Q: The target is a DUF488 domain-containing protein from Thermoactinomyces, possibly just one domain of it, and the binder is a nanobody.

Target sequence: MYTSNFANVQKIIEAGLRPVAISIGLPKMYKGEHEFRLAPTWAMLKMPREEYDRLFLKKLASLDPVQLYQSLGEDAVLLCFEKHNDWCHRRLVAEWFESELGIVVPEFGFDRSETLPYCQCGTKKKDDDSDIQGSLF

Starting nanobody: QVQLVESGGGLVQPGRSLRLSCAASGYTVSKYADAWYRQAPGKQRELVASIFAKGITYYADSVKGRFTISRDNGKNTVYLQMNSLKPEDTAVYYCNVGGNRYWGQGTQVTVSS

Backbone model:
Amino acid sequence: MYTSNFANVQKIIEAGLRPVAISIGLPKMYKGEHEFRLAPTWAMLKMPREEYDRLFLKKLASLDPVQLYQSLGEDAVLLCFEKHNDWCHRRLVAEWFESELGIVVPEFGFDRSETLPYCQCGTKKKDDDSDIQGSLF
Amino acid sequence: QVQLVESGGGLVQPGRSLRLSCAASGYTVSKYADAWYRQAPGKQRELVASIFAKGITYYADSVKGRFTISRDNGKNTVYLQMNSLKPEDTAVYYCNVGGNRYWGQGTQVTVSS
Repeated sequence: MYTSNFANVQKIIEAGLRPVAISIGLPKMYKGEHEFRLAPTWAMLKMPREEYDRLFLKKLASLDPVQLYQSLGEDAVLLCFEKHNDWCHRRLVAEWFESELGIVVPEFGFDRSETLPYCQCGTKKKDDDSDIQGSLF
Repeated sequence: QVQLVESGGGLVQPGRSLRLSCAASGYTVSKYADAWYRQAPGKQRELVASIFAKGITYYADSVKGRFTISRDNGKNTVYLQMNSLKPEDTAVYYCNVGGNRYWGQGTQVTVSS
């Protein structure tokens, strides 16, 4: 299991892996799988990062990590819009799987050591537009 | 410096049993998820069984009720007990340990009459 962004969808497919969107919005050309249970809500998108993180962690705590991992599969690549080490909930989801299951969830194309802890990633999320890269988190 | 020693593969008749072992050094088995994968000729590698850090197990539908994953913390070893072997189980079996970080070199299992 990996994390990535929508810019890498073709490379992910060429590697024999499965792109799975976990953003609330999707790029117009994206036709792949979507795991809505791992997406933020519309209300969360308007919150400061501290409140966003608290609510997203509470959402994850209500989910079954084993069931989700089995459903997604080991070949799943969880996608959002943000660049590597920018602030994105995909890293929070990855760290949740790592702590609950004892697996390692790297960013696609990077060694796990090259990925910052979620608390050290990027800048605070900006307000979104409806569906475009850099406008959704 | 993680080292993995896989053993217990071989040629067996259908309906027989094998036990695969993956002995680890430089890493503590009980702290992470460990798994067994297999790859048949011309096919993609598939997950056979997992044991997660909290002790929860998972099995592929093709092996449920026949295969058992376990670990012995005292021996730092992960096992795959394979009962009622079928020709379709013929593959190279790989241990994958330390939360999918470390791979064994593989052991051949051949099920043939």

Where is the site?

A: It spans the target's helical residues Pro65, Val66, Tyr69, Gln70 and Glu98 through Leu101, plus loop residues Met1, Glu74 and Gly102 through Val104. Numbering is sequential along each chain, with no antibody scheme. All structures and outcomes here are computed, and none has been measured.

Q: What happens in the first step, with arginine in place of the binder's Lys54 and methionine in place of Arg101?

A: The pair is predicted to diminish binding. Neither this variant nor the start has a reliable pose, so contacts cannot explain why. The start remains the running best.

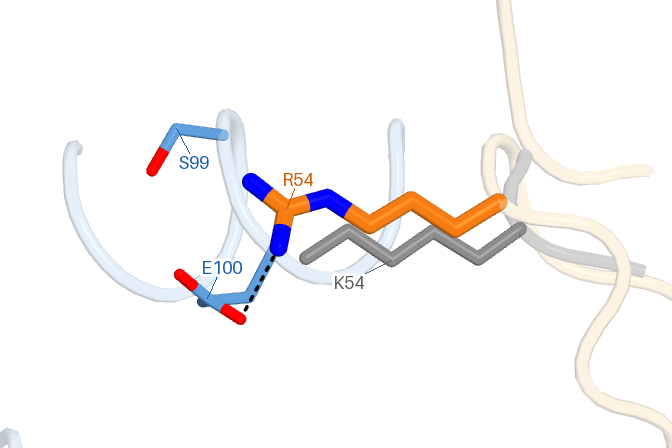
Arginine replacing binder Lys54 near target Ser99 and Glu100, with old side chains gray, new ones orange and target residues blue. Dashes in these pictures mark polar contacts in a single prediction; the text follows the consensus of the predictions, so the two can differ.

Q: And leucines in place of Ala53 and Lys54, in CDR2?

A: This variant is less likely to bind, by the model. Its placement is also uncertain, leaving no structural explanation, and both changes are dropped.

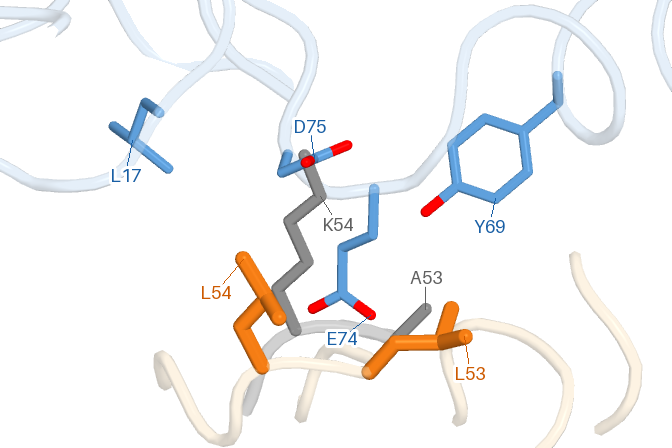
Leucines at binder positions 53 and 54 with target Leu17, Tyr69, Glu74 and Asp75, the old binder overlaid on the new pose.

Q: What about methionine in place of Tyr58, also in CDR2?

A: It is predicted to boost binding and joins the running best. A credible pose emerges, with the flexible methionine against the target's Gln70, though that contact alone hardly explains the gain.

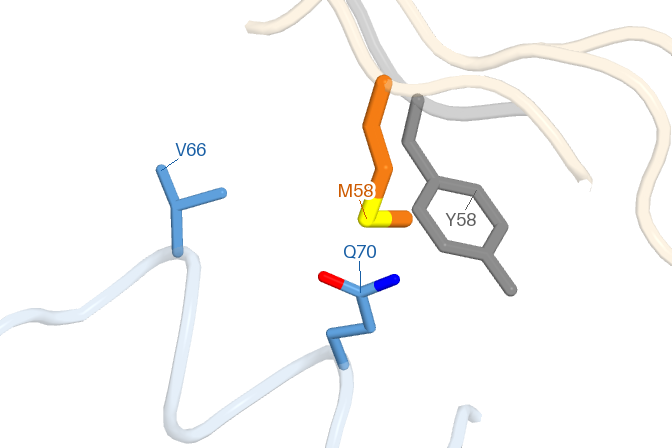
Methionine replacing binder Tyr58, with target Val66 and Gln70.

Q: Arginine in place of Gly98, in CDR3?

A: Predicted binding diminishes sharply, so glycine stays. It only grazes the target's Val104, and with arginine the pose becomes uncertain. There may be no room for a long, charged side chain.

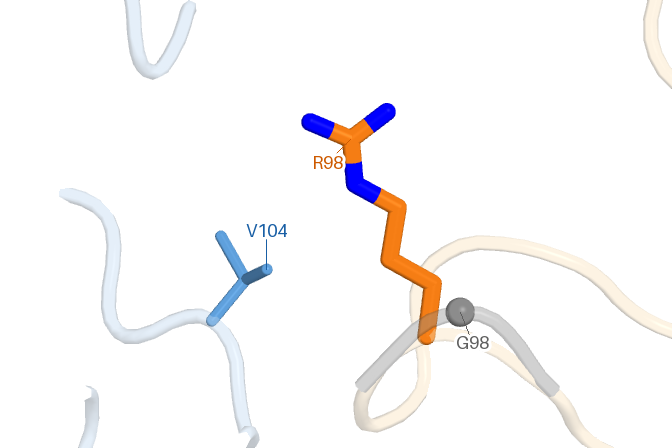
Arginine replacing binder Gly98, overlaid on the earlier pose with target Val104.

Q: How does isoleucine fare in place of Phe52, in CDR2?

A: The design is far less likely to bind, by the model, and is set aside. Phenylalanine rests against the target's Val66, Tyr69 and Leu101, while isoleucine yields no dependable pose. A branched side chain probably covers this hydrophobic patch less well than a flat ring.

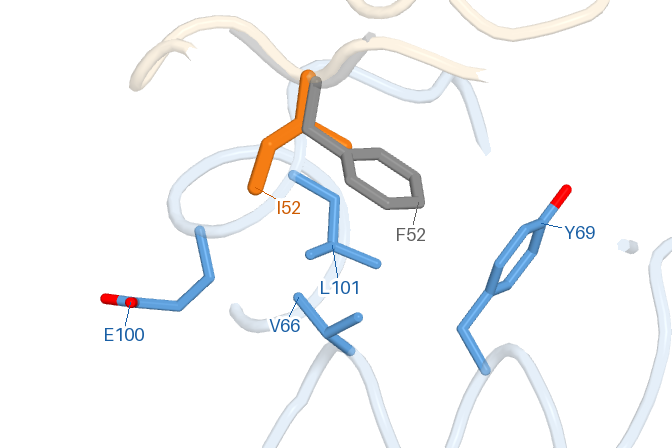
Isoleucine replacing binder Phe52, overlaid on the earlier pose with target Val66, Tyr69, Glu100 and Leu101.

Q: Isoleucine in place of Asn100, with threonine in place of Arg101?

A: These CDR3 changes are predicted to diminish binding greatly, and neither is kept. Asn100 brushes the target's Met1, Tyr69, Ile103 and Val104, and Arg101 lies against that valine. The variant has no clear pose, and either change could be responsible.

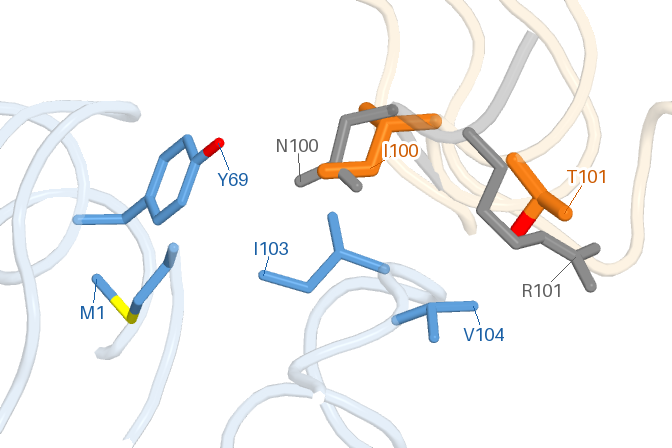
Isoleucine and threonine replacing binder Asn100 and Arg101, with target Met1, Tyr69, Ile103 and Val104.

Q: Glycine in place of Ser30, in CDR1, and isoleucine in place of Ala53?

A: Together they are predicted to boost binding, and both carry forward. Position 30 has no steady contact either way. Isoleucine keeps alanine's backbone hydrogen bond to the target's Leu101 and also nestles against Glu100, Leu101 and Gly102, although binder Lys54 loses contact with that glutamate. The added nonpolar surface may help, but neither change is tested alone.

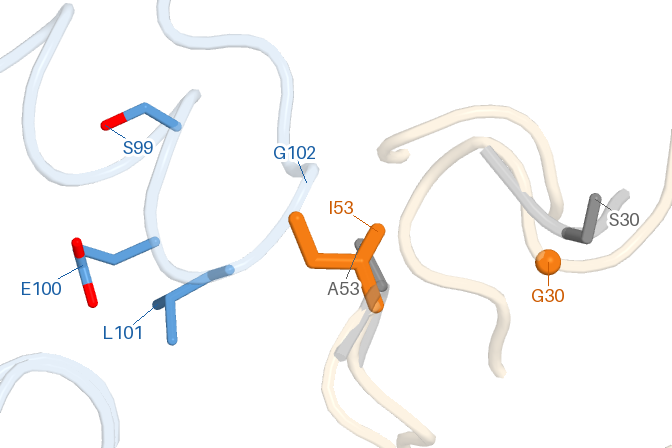
Isoleucine replacing binder Ala53 and glycine replacing Ser30, with target Ser99 through Gly102.

Q: Glutamine in place of Tyr32, in CDR1, and tyrosine in place of Ile53?

A: By the model, binding becomes much less likely, so both are dropped. The original residues each touch the target's Gly102, and the variant has no trustworthy pose. Losing one ring or crowding in another could be the cause.

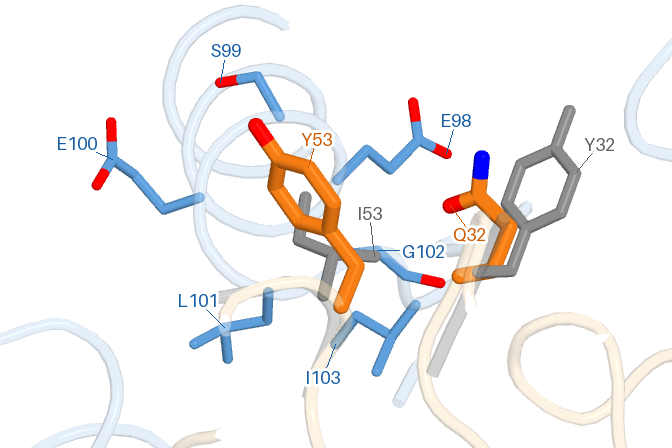
Tyrosine replacing binder Ile53 and glutamine replacing Tyr32, overlaid on the earlier pose with target Glu98 through Ile103.

Q: What does tyrosine in place of Met58 do?

A: This reversal is predicted to boost binding greatly, giving a new running best. Methionine touches the target's Tyr69 and Gln70, whereas tyrosine touches Val66 and Gln70, and binder Ile56 leaves Val66. The target's Glu74 gains a salt bridge with framework Arg45, contact with framework Trp103 and a hydrogen bond from Asn100 to its backbone. Position 58's preference seems to depend on the changes at 30 and 53.

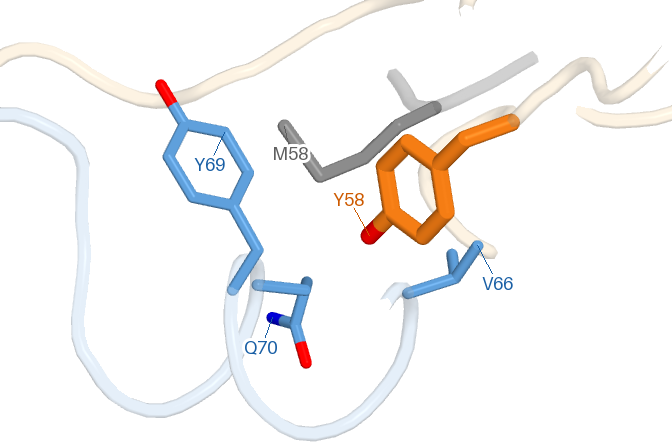
Tyrosine replacing binder Met58, with target Val66, Tyr69 and Gln70.

Q: And tyrosine in place of Phe52?

A: Predicted binding is essentially unchanged, and phenylalanine stays. The ring still meets the target's Val66, Tyr69 and Leu101 but loses Ile103, while binder Ala33 gains contact with target Gly102. The hydroxyl appears tolerated without adding anything.

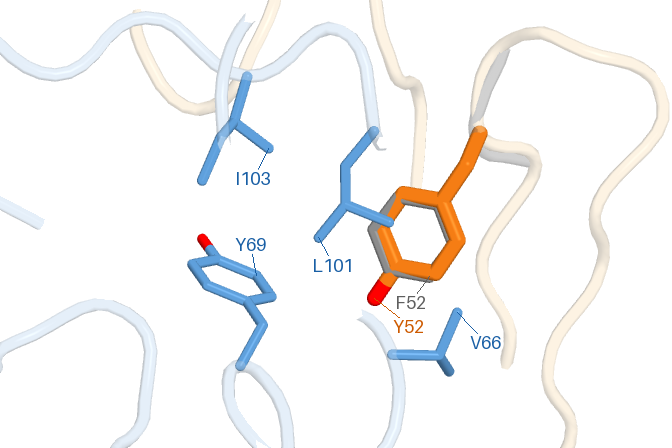
Tyrosine replacing binder Phe52, with target Val66, Tyr69, Leu101 and Ile103.

Q: What if tyrosine in place of Phe52 comes with aspartate in place of Gly99, in CDR3?

A: The pair is predicted to diminish binding steeply and is discarded. Gly99 makes a backbone hydrogen bond with the target's Val104, and the variant has no reliable pose. Since tyrosine alone is neutral, aspartate is the likely cause, perhaps by crowding that close approach.

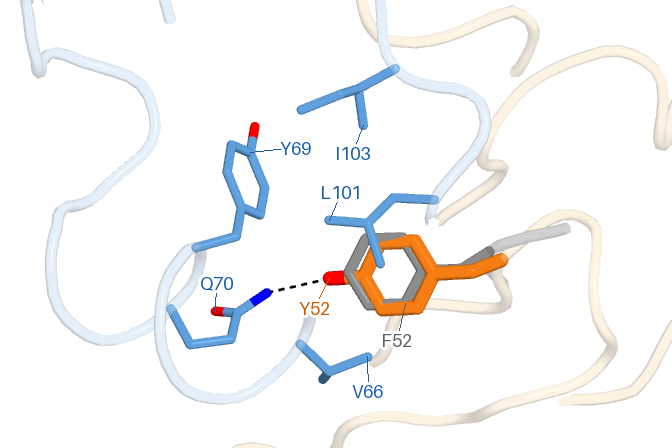
Tyrosine replacing binder Phe52, with target Val66, Tyr69, Gln70, Leu101 and Ile103.

Q: Arginine in place of Ile56 and tryptophan in place of Thr57, both in CDR2?

A: This design is more likely to bind, by the model, and becomes the running best. Isoleucine only skims the target's Val66 and Glu100. Arginine lies along Pro65, Val66 and Glu100, forming a salt bridge with the glutamate and a hydrogen bond to its backbone. Tryptophan grazes Val66, where threonine had no steady contact, and binder Asn100 loses its bond to target Glu74. Arginine's reach and charge plausibly help, though the changes are not separated.

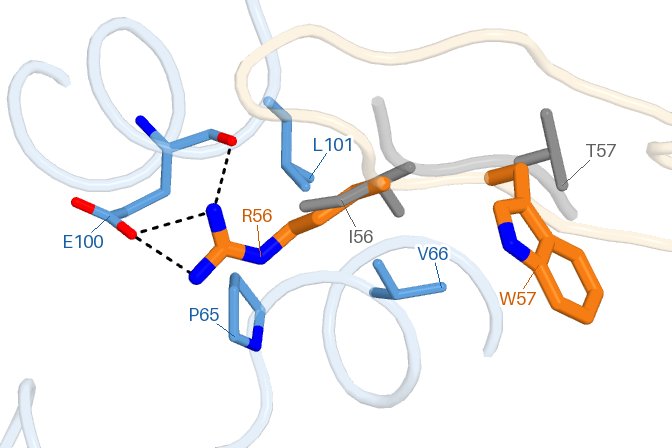
Arginine and tryptophan replacing binder Ile56 and Thr57, with target Pro65, Val66, Glu100 and Leu101.

Q: Aspartate in place of Phe52, with methionine in place of Arg101?

A: Predicted binding diminishes markedly, so neither stays. Phe52 covers the target's hydrophobic patch and Arg101 touches its Val104, but the variant cannot be placed with confidence. A charge on that patch is probably costly, although methionine may contribute.

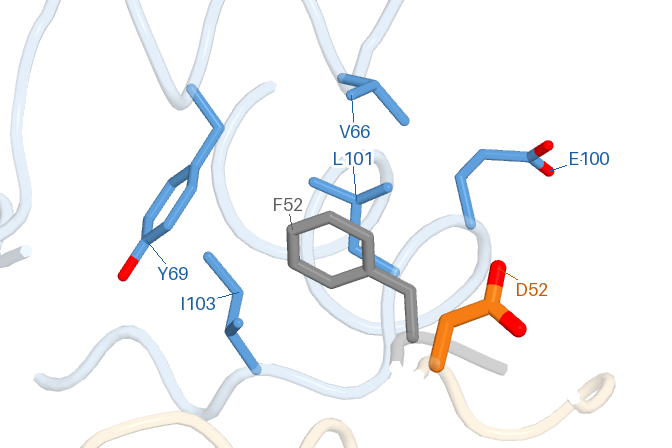
Aspartate replacing binder Phe52, overlaid on the earlier pose with target Val66, Tyr69, Glu100, Leu101 and Ile103.

Q: Leucine in place of Ala33, in CDR1, and glutamine in place of Lys54?

A: The result is far less likely to bind, by the model, and is dropped. Leucine keeps the backbone hydrogen bond to the target's Gly102 and adds contact with Ile103. Glutamine keeps lysine's hydrogen bond to the target's Ser99 backbone but loses the contact and salt bridge with Glu100. Binder Arg56 also leaves target Pro65. The missing charge may matter, but leucine's share is unknown.

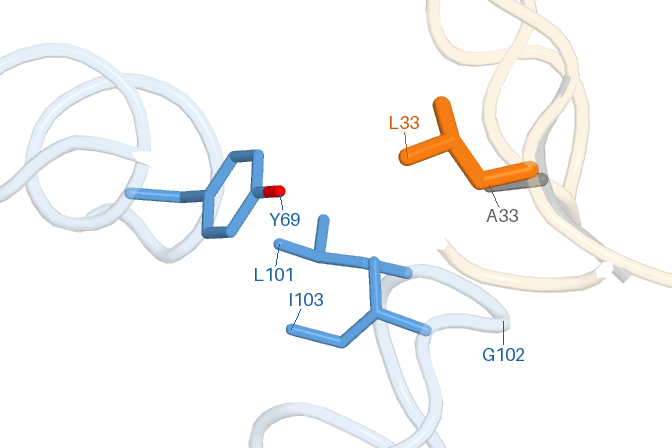
Leucine replacing binder Ala33, with target Tyr69 and Leu101 through Ile103.

Q: Asparagine in place of Lys54?

A: It is predicted to diminish binding severely, so lysine stays. Asparagine holds none of lysine's contacts with the target's Ser99 and Glu100, and binder Arg56 loses both target Pro65 and its bond to the Glu100 backbone. Length and positive charge both seem useful here; the earlier arginine offered both, but came with another change.

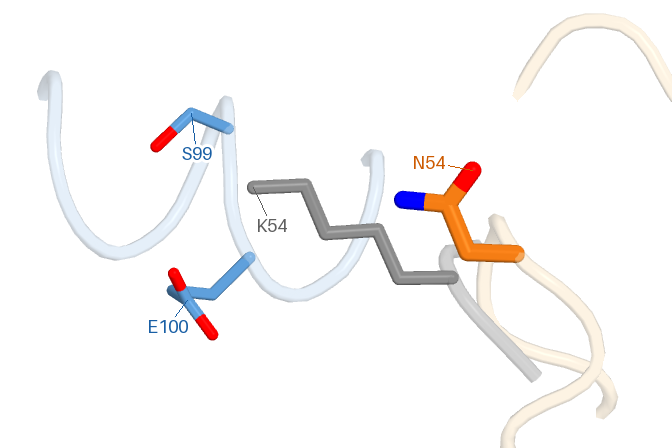
Asparagine replacing binder Lys54, with target Ser99 and Glu100.

Q: Isoleucine in place of Gly99?

A: The model makes binding far less likely, and glycine stays. The pose, with its backbone bond to the target's Val104, becomes uncertain. Charged and hydrophobic replacements both fare poorly, suggesting a need for glycine's small size or flexibility.

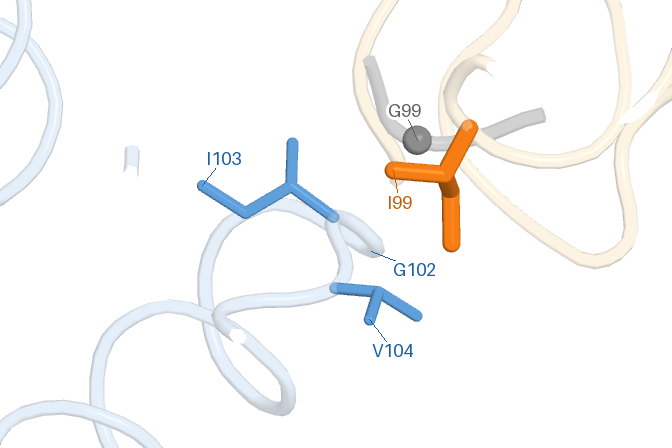
Isoleucine replacing binder Gly99, with target Gly102, Ile103 and Val104.

Q: Which design is best overall?

A: The one carrying Gly30, Ile53, Arg56 and Trp57. Its interface is confidently modelled, and it is predicted to bind far better than the start.

Final sequence: QVQLVESGGGLVQPGRSLRLSCAASGYTVGKYADAWYRQAPGKQRELVASIFIKGRWYYADSVKGRFTISRDNGKNTVYLQMNSLKPEDTAVYYCNVGGNRYWGQGTQVTVSS

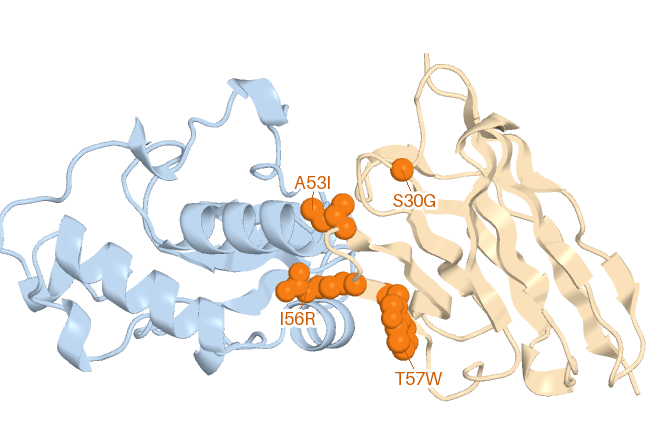
The final complex, with the target pale blue, the binder pale orange and side chains differing from the start as orange spheres.

Q: What does this target want from a binder?

A: The predictions favor an aromatic ring at binder position 52, over the target's Val66, Tyr69 and Leu101, and long, positive side chains at 54 and 56, beside its Glu100. In this setting they also favor isoleucine at 53 and tyrosine at 58.

Binder Ala33, Ile53 and Gly99 make backbone hydrogen bonds with target Gly102, Leu101 and Val104, respectively, while binder Tyr32 and Arg101 rest on that valine. In the framework, Tyr37 hydrogen-bonds to target Tyr69 and joins Arg45 and Trp103 around target Glu74.

The predictions argue against replacing the binder's glycines at 98 and 99, removing the ring at 52, or putting a shorter, neutral residue at 54.